Design review: a minibinder against an Arthrobacter PadR family regulator

The target is a PadR family transcriptional regulator from Arthrobacter.

Target sequence: MARDLTVEGVVRSALPIAILAALKPQATHGYALIELLSTQGFSDVKGGTLYPILARLEQQGLVRSAWDHSQSGPGRKMFTTTTEGDRLVDAATKAWQDMGQTLKNLSTLGVVQS

Starting binder sequence: MRELTEEEFHRRMDRLQRALGSASTTVIEEVYEVAGGDADTFERYMAEVFRVVEESEGAEEALRRVRELIRRLA

A model of the two together, with the target as the first chain:
């Protein structure tokens, strides 16, 4: 079923890109990623939301994972971006910045030159 | 019915991903699809998947049993 158009829904549609962007600076495990997203306004992201997105991003070649063999703790699966993931974050960031202007133009342009 | 805490969910997800290796991404996506894209339903189904994987001997048996479970959930 299609979701109703809401501001919250629009923001939530950015969640896969937000996850990817959060992974770009450094490898991160799932729980830490949820905490990071919460500080940035994505406070209702849980494992049931996070892992399907990570799996899809990994299947698309945008994320890779590895085991952290930390000297002092249990092994944890760490996620990071691939080269293609980095490129997508950069491109998506630019597109999002441009989208603001595009929406402003559309909301003020008439169909006068068709 | 016993629900997993967030910490337990992540820990058991780590164990599943270790046990199934690269097949885990496909399993996660298939369970999510069967759950209708609902995060709470996904977590409940994954609790059953975790149990099956943890009871299995080796990745091949685990994968076979998980596939059967997914079919029953569909």
């Amino acid at each position: 079923m299609a979701r109703d158009l809401t501001v919250e829904g629009v923001v939530r549609s950015a969640l896969p890109i937000a996850i990817l962007a959060a992974l770009k600076p450094q490898a991160t495990h799932g729980y830490a990623l949820i905490e990071l997203l919460s500080t940035q306004g994505f406070s209702d992201v849980k494992g049931g939301t996070l892992y399907p997105i990570l799996a899809r991003l990994e299947q698309q070649g945008l994320v890779r994972s590895a085991w952290d063999h930390s000297q002092s703790g249990p092994g944890r699966k760490m996620f990071t971006t691939t080269t293609e993931g980095d490129r997508l974050v950069d491109a998506a960031t630019k597109a999002w910045q441009d989208m603001g202007q595009t929406l402003k133009n559309l909301s003020t342009l008439g169909v006068v030159q068709s | 019915m016993r629900e997993l805490t967030e910490e337990e969910f992540h820990r058991r997800m780590d164990r599943l991903q270790r046990a199934l290796g690269s097949a885990s991404t496909t399993v996660i996506e298939e369970v999510y699809e069967v759950a209708g894209g609902d995060a709470d339903t996904f977590e409940r189904y994954m609790a059953e998947v975790f149990r099956v994987v943890e009871e299995s001997e080796g990745a091949e048996e685990a994968l076979r049993r998980v596939r059967e479970l997914i079919r029953r959930l569909a």

Every structure and binding outcome described here is computed, not measured.

Variant 1. Phe9Tyr with Glu29Pro, compared with the running best (the starting design), is predicted to reduce affinity for the target. Binder Tyr9, in helix 1, keeps the contacts with target Gly47 and Tyr51, and Pro29, in helix 2, still meets target Ala55. Elsewhere, binder Glu6 leaves target Lys46 and Gly47, while binder Thr25 trades target Ala55 for a backbone hydrogen bond to Gln59. Proline may distort helix 2, but neither mutation is tested alone.

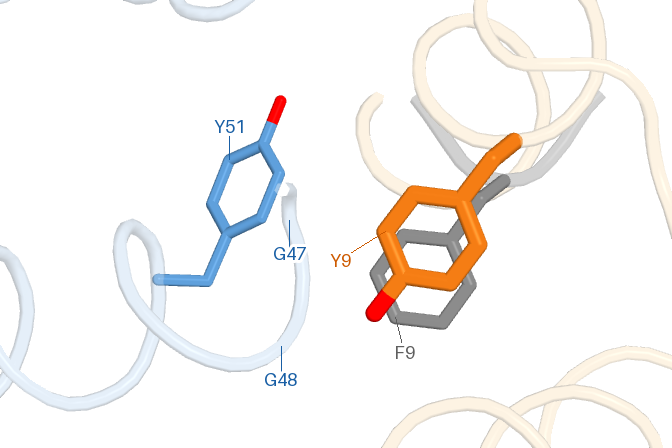
Phe9Tyr beside target Gly47, Gly48 and Tyr51, with the old side chain gray, the new one orange and target residues blue. Only one of the repeated predictions is pictured each time, with dashes for its possible hydrogen bonds; the discussion ignores those that don't recur across predictions.

Variant 2. Ile28Thr with Phe42Leu vs. the running best in predicted binding: a large advantage to the running best. Binder Ile28, in helix 2, normally rests on target Ala55, and Phe42, in helix 3, covers target Gly48 and Pro52. The variant cannot be placed reliably on the target, so its contacts are unknown. Both mutations remove nonpolar bulk, which could weaken the interface or the binder's own core.

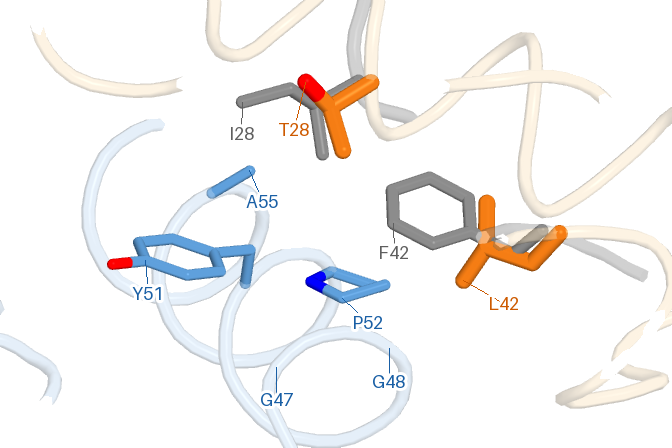
Ile28Thr and Phe42Leu, overlaid on the earlier design's pose, near target Gly47, Gly48, Tyr51, Pro52 and Ala55.

Variant 3. It would seem that Ile28Leu leaves predicted affinity for the target far lower. The contact of binder Ile28 with target Ala55 gives way to an uncertain binding arrangement. Leucine has the same size and a similar nonpolar character, so the position probably depends on isoleucine's particular shape. That sensitivity could also account for variant 2 without involving binder position 42.

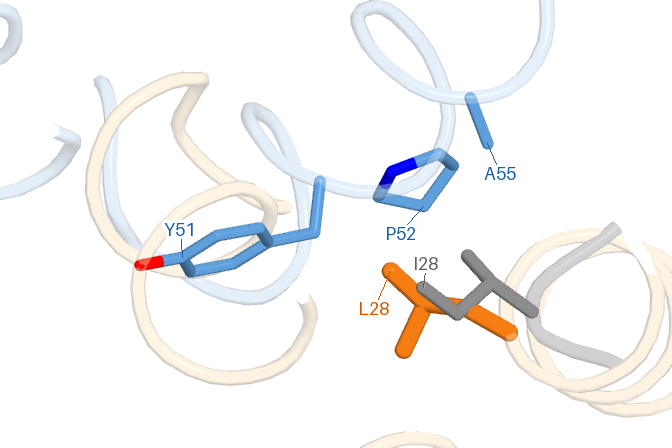
Ile28Leu, overlaid on the earlier design's pose, near target Tyr51, Pro52 and Ala55.

Variant 4. Gln17Met, compared with the running best, is predicted to enhance affinity for the target. Binder Gln17, in helix 1, lies against target Lys77, whereas methionine also reaches Trp67 and Phe79 on the target's strands. A flexible, nonpolar side chain likely suits these aromatic rings and the lysine's hydrocarbon stem better than an amide does. Binder Ile28 also gains target Pro52, and binder Ala39 gains target Thr49. Gln17Met is carried forward in the new running best.

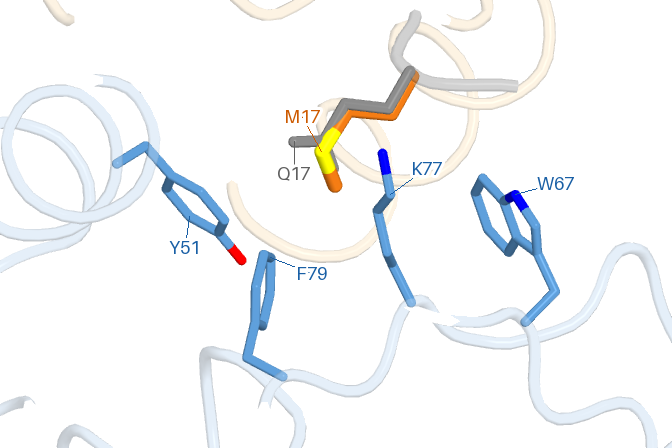
Gln17Met among target Tyr51, Trp67, Lys77 and Phe79.

Variant 5. Arg12Gly vs. the running best in predicted binding: a large advantage to the running best. Binder Arg12 makes no stable contact with the target, yet the variant has no dependable binding arrangement. A lost interface contact therefore cannot explain the result. Glycine in the middle of helix 1 plausibly loosens the helix that presents binder Met13 and Met17.

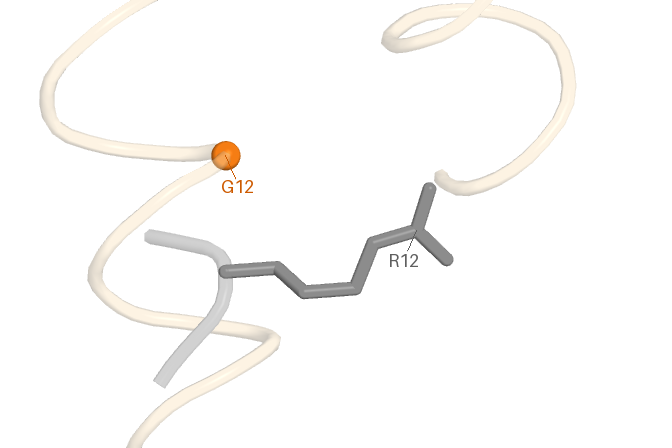
Arg12Gly, with no target residue near enough to be drawn.

Variant 6. It would seem that Met17Ser with Ala39Met leaves predicted affinity for the target far lower. Binder Ser17 retains target Trp67 and Lys77 but loses Phe79. Met39, in helix 3, meets target Gly48 and Thr49 as alanine does. Binder Thr25 gains a hydrogen bond to target Glu58, but binder Ile28 leaves target Pro52. Also lost are the running best's hydrogen bond from binder His10 to the target Tyr31 backbone and its salt bridge from binder Glu29 to target Arg56. Thinner packing at 17, crowding at 39 or both may be responsible.

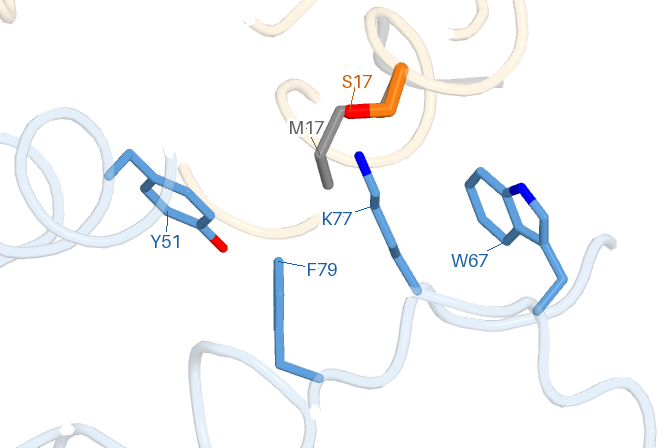
Met17Ser among target Tyr51, Trp67, Lys77 and Phe79.

Variant 7. Arg18His with Phe42Ser, compared with the running best, is predicted to roughly preserve affinity for the target. Binder His18, in helix 1, stays against target Trp67. Ser42 gives up phenylalanine's contact with target Pro52 but hydrogen bonds to the backbone of Gly48. Other contacts shift both ways: binder Asp14 gains a hydrogen bond to the target Lys77 backbone, for instance, while binder Met17 loses target Phe79. Polar gains may offset the lost packing, and the ring at 42 appears dispensable in this pairing. Neither mutation is kept.

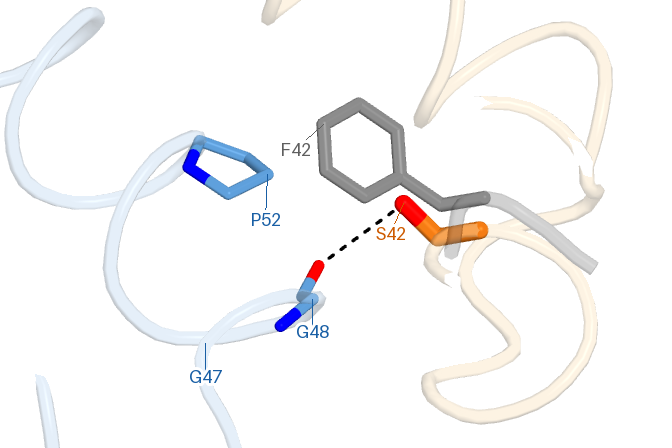
Phe42Ser near target Gly47, Gly48 and Pro52.

Variant 8. His10Ile with Glu43Thr vs. the running best in predicted binding: effectively a tie. Binder His10, in helix 1, touches target Gly30, Tyr31, Ile34 and Tyr51, and hydrogen bonds to Tyr51 and the Tyr31 backbone. Isoleucine keeps only the packing against the tyrosines. In helix 3, Thr43 just grazes target Gly48, losing glutamate's hydrogen bond to that backbone. These hydrogen bonds seem replaceable, perhaps because nonpolar contact with the tyrosine rings compensates. The running best stands.

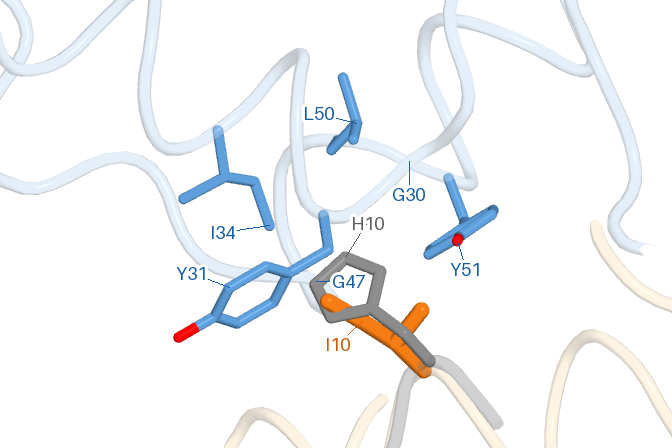
His10Ile among target Gly30, Tyr31, Ile34, Gly47, Leu50 and Tyr51.

Variant 9. It would seem that Met13Asp leaves predicted affinity for the target far lower. Binder Met13, in helix 1, lies against target Tyr51, and with aspartate no trustworthy complex emerges. A short, charged side chain probably cannot cover the aromatic ring as methionine does, and would be costly to shield from water there.

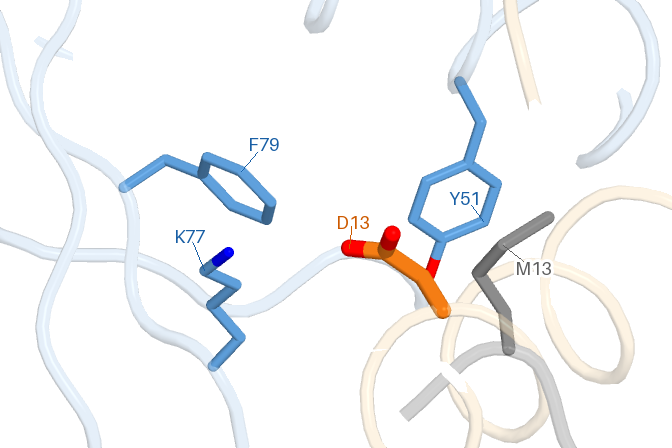
Met13Asp, overlaid on the earlier design's pose, near target Tyr51, Lys77 and Phe79.

Variant 10. Glu6Ser, compared with the running best, is predicted to roughly preserve affinity for the target. Binder Glu6, early in helix 1, rests against target Lys46 and hydrogen bonds to the Gly47 backbone, whereas serine only brushes target Tyr31. Binder His10 also loses its hydrogen bond to the target Tyr31 backbone. These interactions likely add little because water competes for them at the interface's edge. The mutation is not kept.

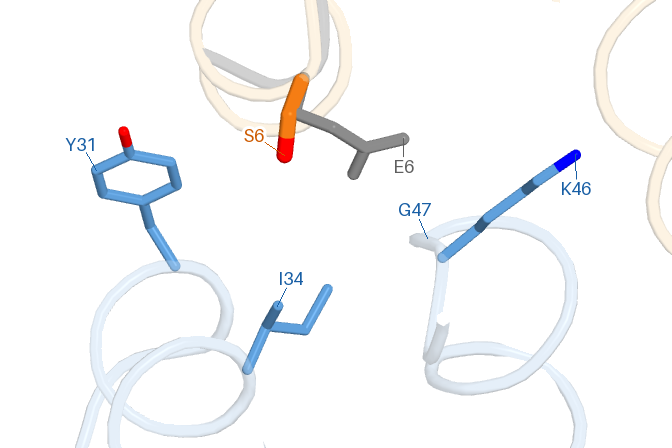
Glu6Ser near target Tyr31, Ile34, Lys46 and Gly47.

Variant 11. Asp14Gln with Ala39Gln vs. the running best in predicted binding: a large advantage to the running best. Binder position 14, in helix 1, moves from target Trp67 to Lys77, hydrogen bonding to its backbone. Gln39 still meets target Gly48 and Thr49. Binder Thr25 gains a hydrogen bond to target Glu58, while binder His10 loses its bond to the target Tyr31 backbone. These exchanges hardly explain so large a drop. As in variant 6, a larger residue replaces Ala39, which suggests limited room there, though neither variant isolates it.

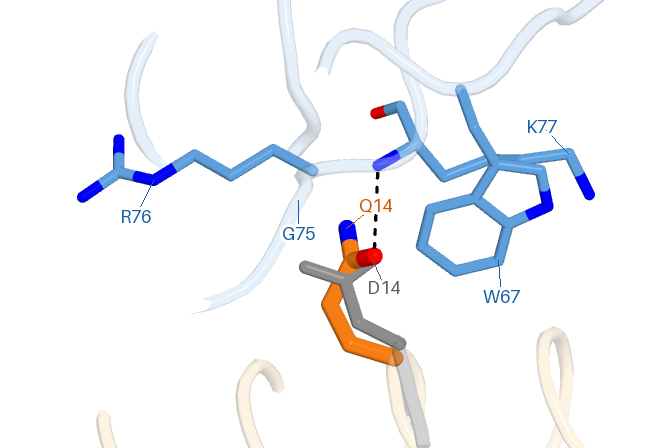
Asp14Gln near target Trp67, Gly75, Arg76 and Lys77.

Variant 12. It would seem that Met13Leu with Tyr32Ile leaves predicted affinity for the target far lower. In the running best, binder Met13 contacts target Tyr51 and binder Tyr32, in helix 2, contacts target Pro52. The variant's placement is too uncertain to assign contacts. Branched leucine may fail to reproduce methionine's reach, consistent with the sensitivity seen in variant 9, but the mutation at 32 could contribute as well.

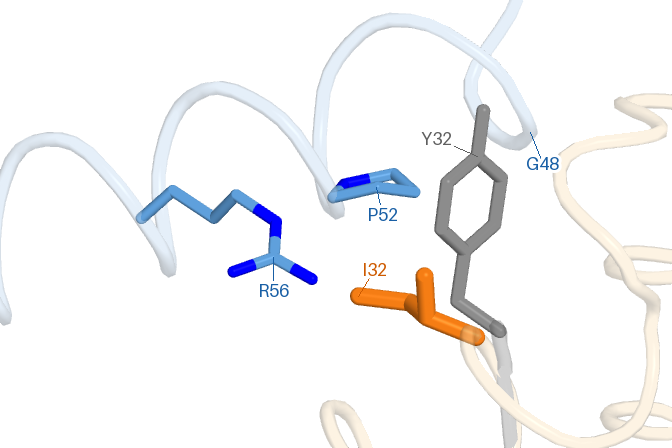
Tyr32Ile near target Gly48, Pro52 and Arg56.

Variant 13. Glu6Ser with Asp40Val, compared with the running best, is predicted to roughly preserve affinity for the target. Binder Ser6 again only skims target Tyr31. In helix 3, valine removes the salt bridge between binder Asp40 and target Lys46 and makes no lasting contact itself. Binder Ile28 and Ala39 lose target Pro52 and Thr49, respectively. Since Glu6Ser alone is also neutral, the salt bridge to this target loop appears optional. Neither mutation is kept.

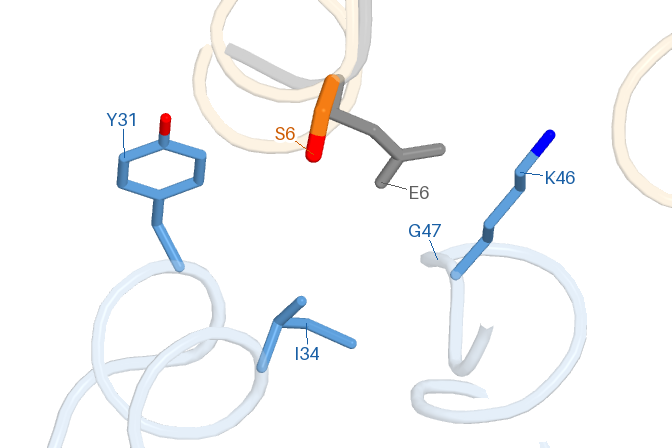
Glu6Ser beside target Tyr31, Ile34, Lys46 and Gly47.

Variant 14. Asp40Glu vs. the running best in predicted binding: advantage to the running best. Binder Glu40 keeps the negative charge but not the salt bridge to target Lys46, and binder Ile28 and Ala39 again lose target Pro52 and Thr49. The same losses are tolerated in variant 13, so the contacts do not explain this decline.

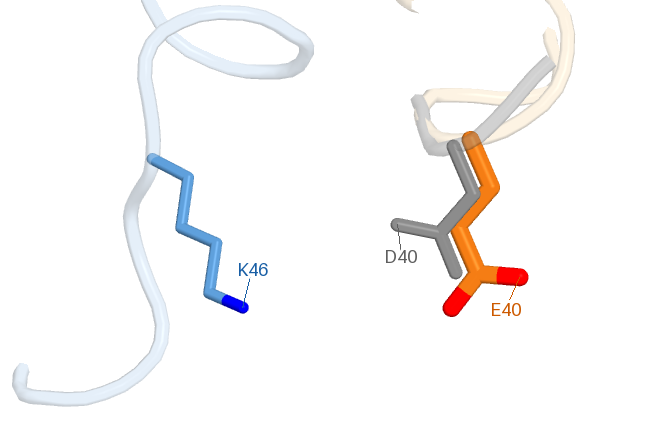
Asp40Glu near target Lys46.

Variant 15. It would seem that Glu43Arg leaves predicted affinity for the target lower. Binder Arg43 still touches target Gly48 but loses the hydrogen bond to its backbone. Binder His10 loses its bond to the target Tyr31 backbone, and binder Ile28 and Ala39 leave target Pro52 and Thr49. Threonine at 43 also lacks the hydrogen bond yet is tolerated in variant 8, so the likelier cause is arginine's bulk or its positive charge near target Lys46.

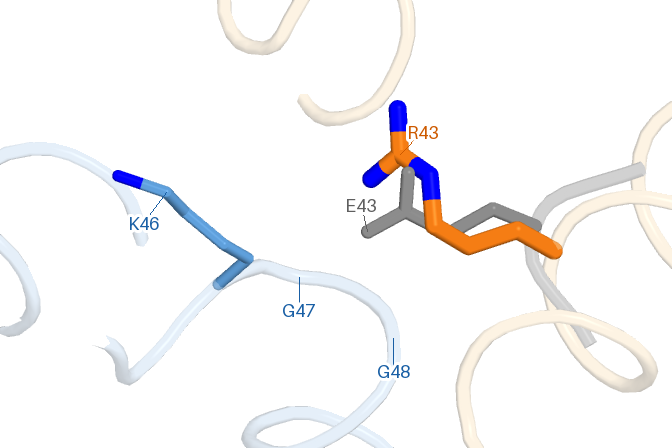
Glu43Arg near target Lys46, Gly47 and Gly48.

Variant 16. Glu29Ile with Tyr32Asp, compared with the running best, is predicted to enhance affinity for the target. Binder Glu29 touches target Ala55, forms a salt bridge with Arg56 and hydrogen bonds to Gln59; isoleucine instead packs against each of them. One helical turn along, binder Asp32 keeps tyrosine's contact with target Pro52 and takes over the salt bridge to Arg56. Binder Ile28 also gains target Tyr51. The pair appears to add nonpolar packing while keeping the arginine's charge partnered, though neither mutation can be credited alone. Both are carried forward in the new running best.

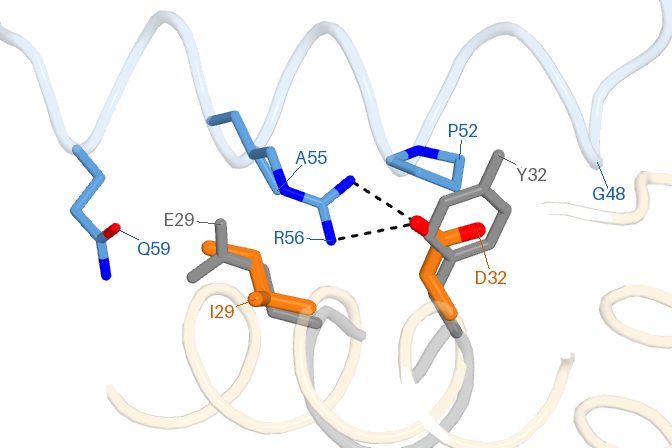
Glu29Ile and Tyr32Asp near target Gly48, Pro52, Ala55, Arg56 and Gln59.

Variant 17. Glu33Gln vs. the running best in predicted binding: effectively a tie. Binder position 33, in helix 2, makes only glancing contact with target Arg56 before and after. Its charge probably matters little because binder Asp32 already pairs with that arginine. The mutation is not kept.

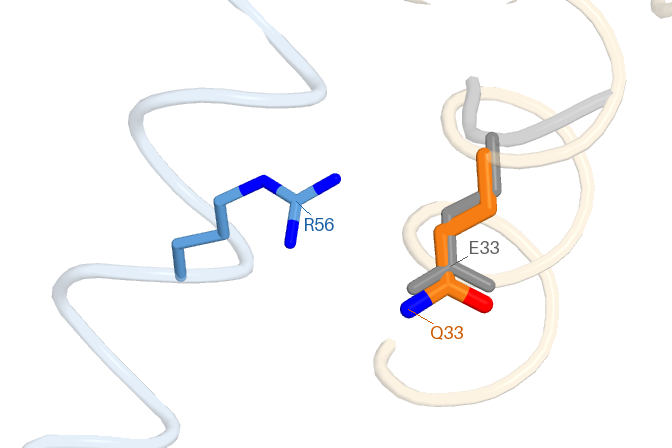
Glu33Gln near target Arg56.

Variant 18. It would seem that Glu7Gly with Glu33Asp leaves predicted affinity for the target about where it was. Binder position 7, early in helix 1, loses most of its contact with target Tyr31. Binder Asp33 forms a salt bridge with target Arg56, while binder Ile28 loses target Tyr51 and Pro52. The new bridge may offset the lost packing, or each change may matter little. Neither mutation is kept.

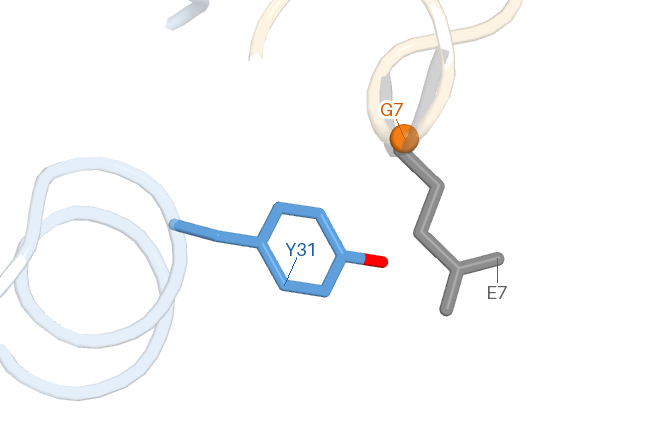
Glu7Gly near target Tyr31.

The best design overall is variant 16, which carries Gln17Met, Glu29Ile and Tyr32Asp. Its interface is modelled with confidence, and it is predicted to bind far better than the starting design.

Final binder sequence: MRELTEEEFHRRMDRLMRALGSASTTVIIEVDEVAGGDADTFERYMAEVFRVVEESEGAEEALRRVRELIRRLA

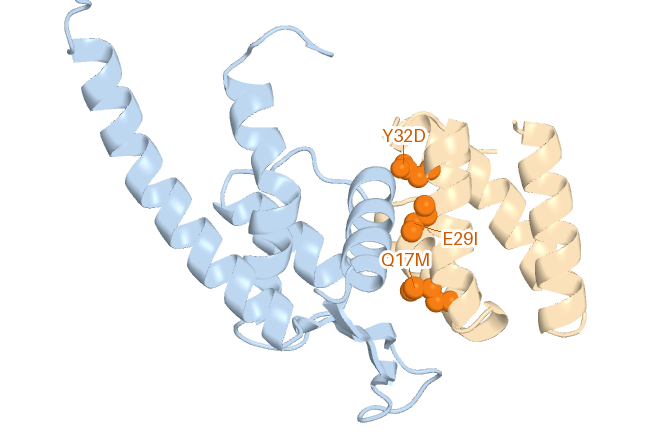
The whole final complex, with the target pale blue, the binder pale orange and side chains that differ from the start as orange spheres.

Against this target, the predictions favor well-fitted nonpolar side chains over the helix bearing Tyr51, Pro52 and Ala55 and over the neighboring strands. On the binder, that means methionine at 13 against target Tyr51, methionine at 17 against target Trp67, Lys77 and Phe79, and isoleucine at 28, where even leucine is strongly disfavored. They also favor the combination of binder Ile29 along target Ala55, Arg56 and Gln59 with binder Asp32 paired to that arginine. Binder position 39, facing target Gly48 and Thr49, is probably best kept small.

Binder positions 6, 7, 10, 18, 33 and 42 each accept a substitution with little predicted change, though most do so alongside another mutation. The predictions argue against a short acidic residue at binder position 13, glutamate at 40 and arginine at 43. They also discourage helix-disrupting residues within the binding helices, namely glycine at 12 and, less certainly, proline at 29.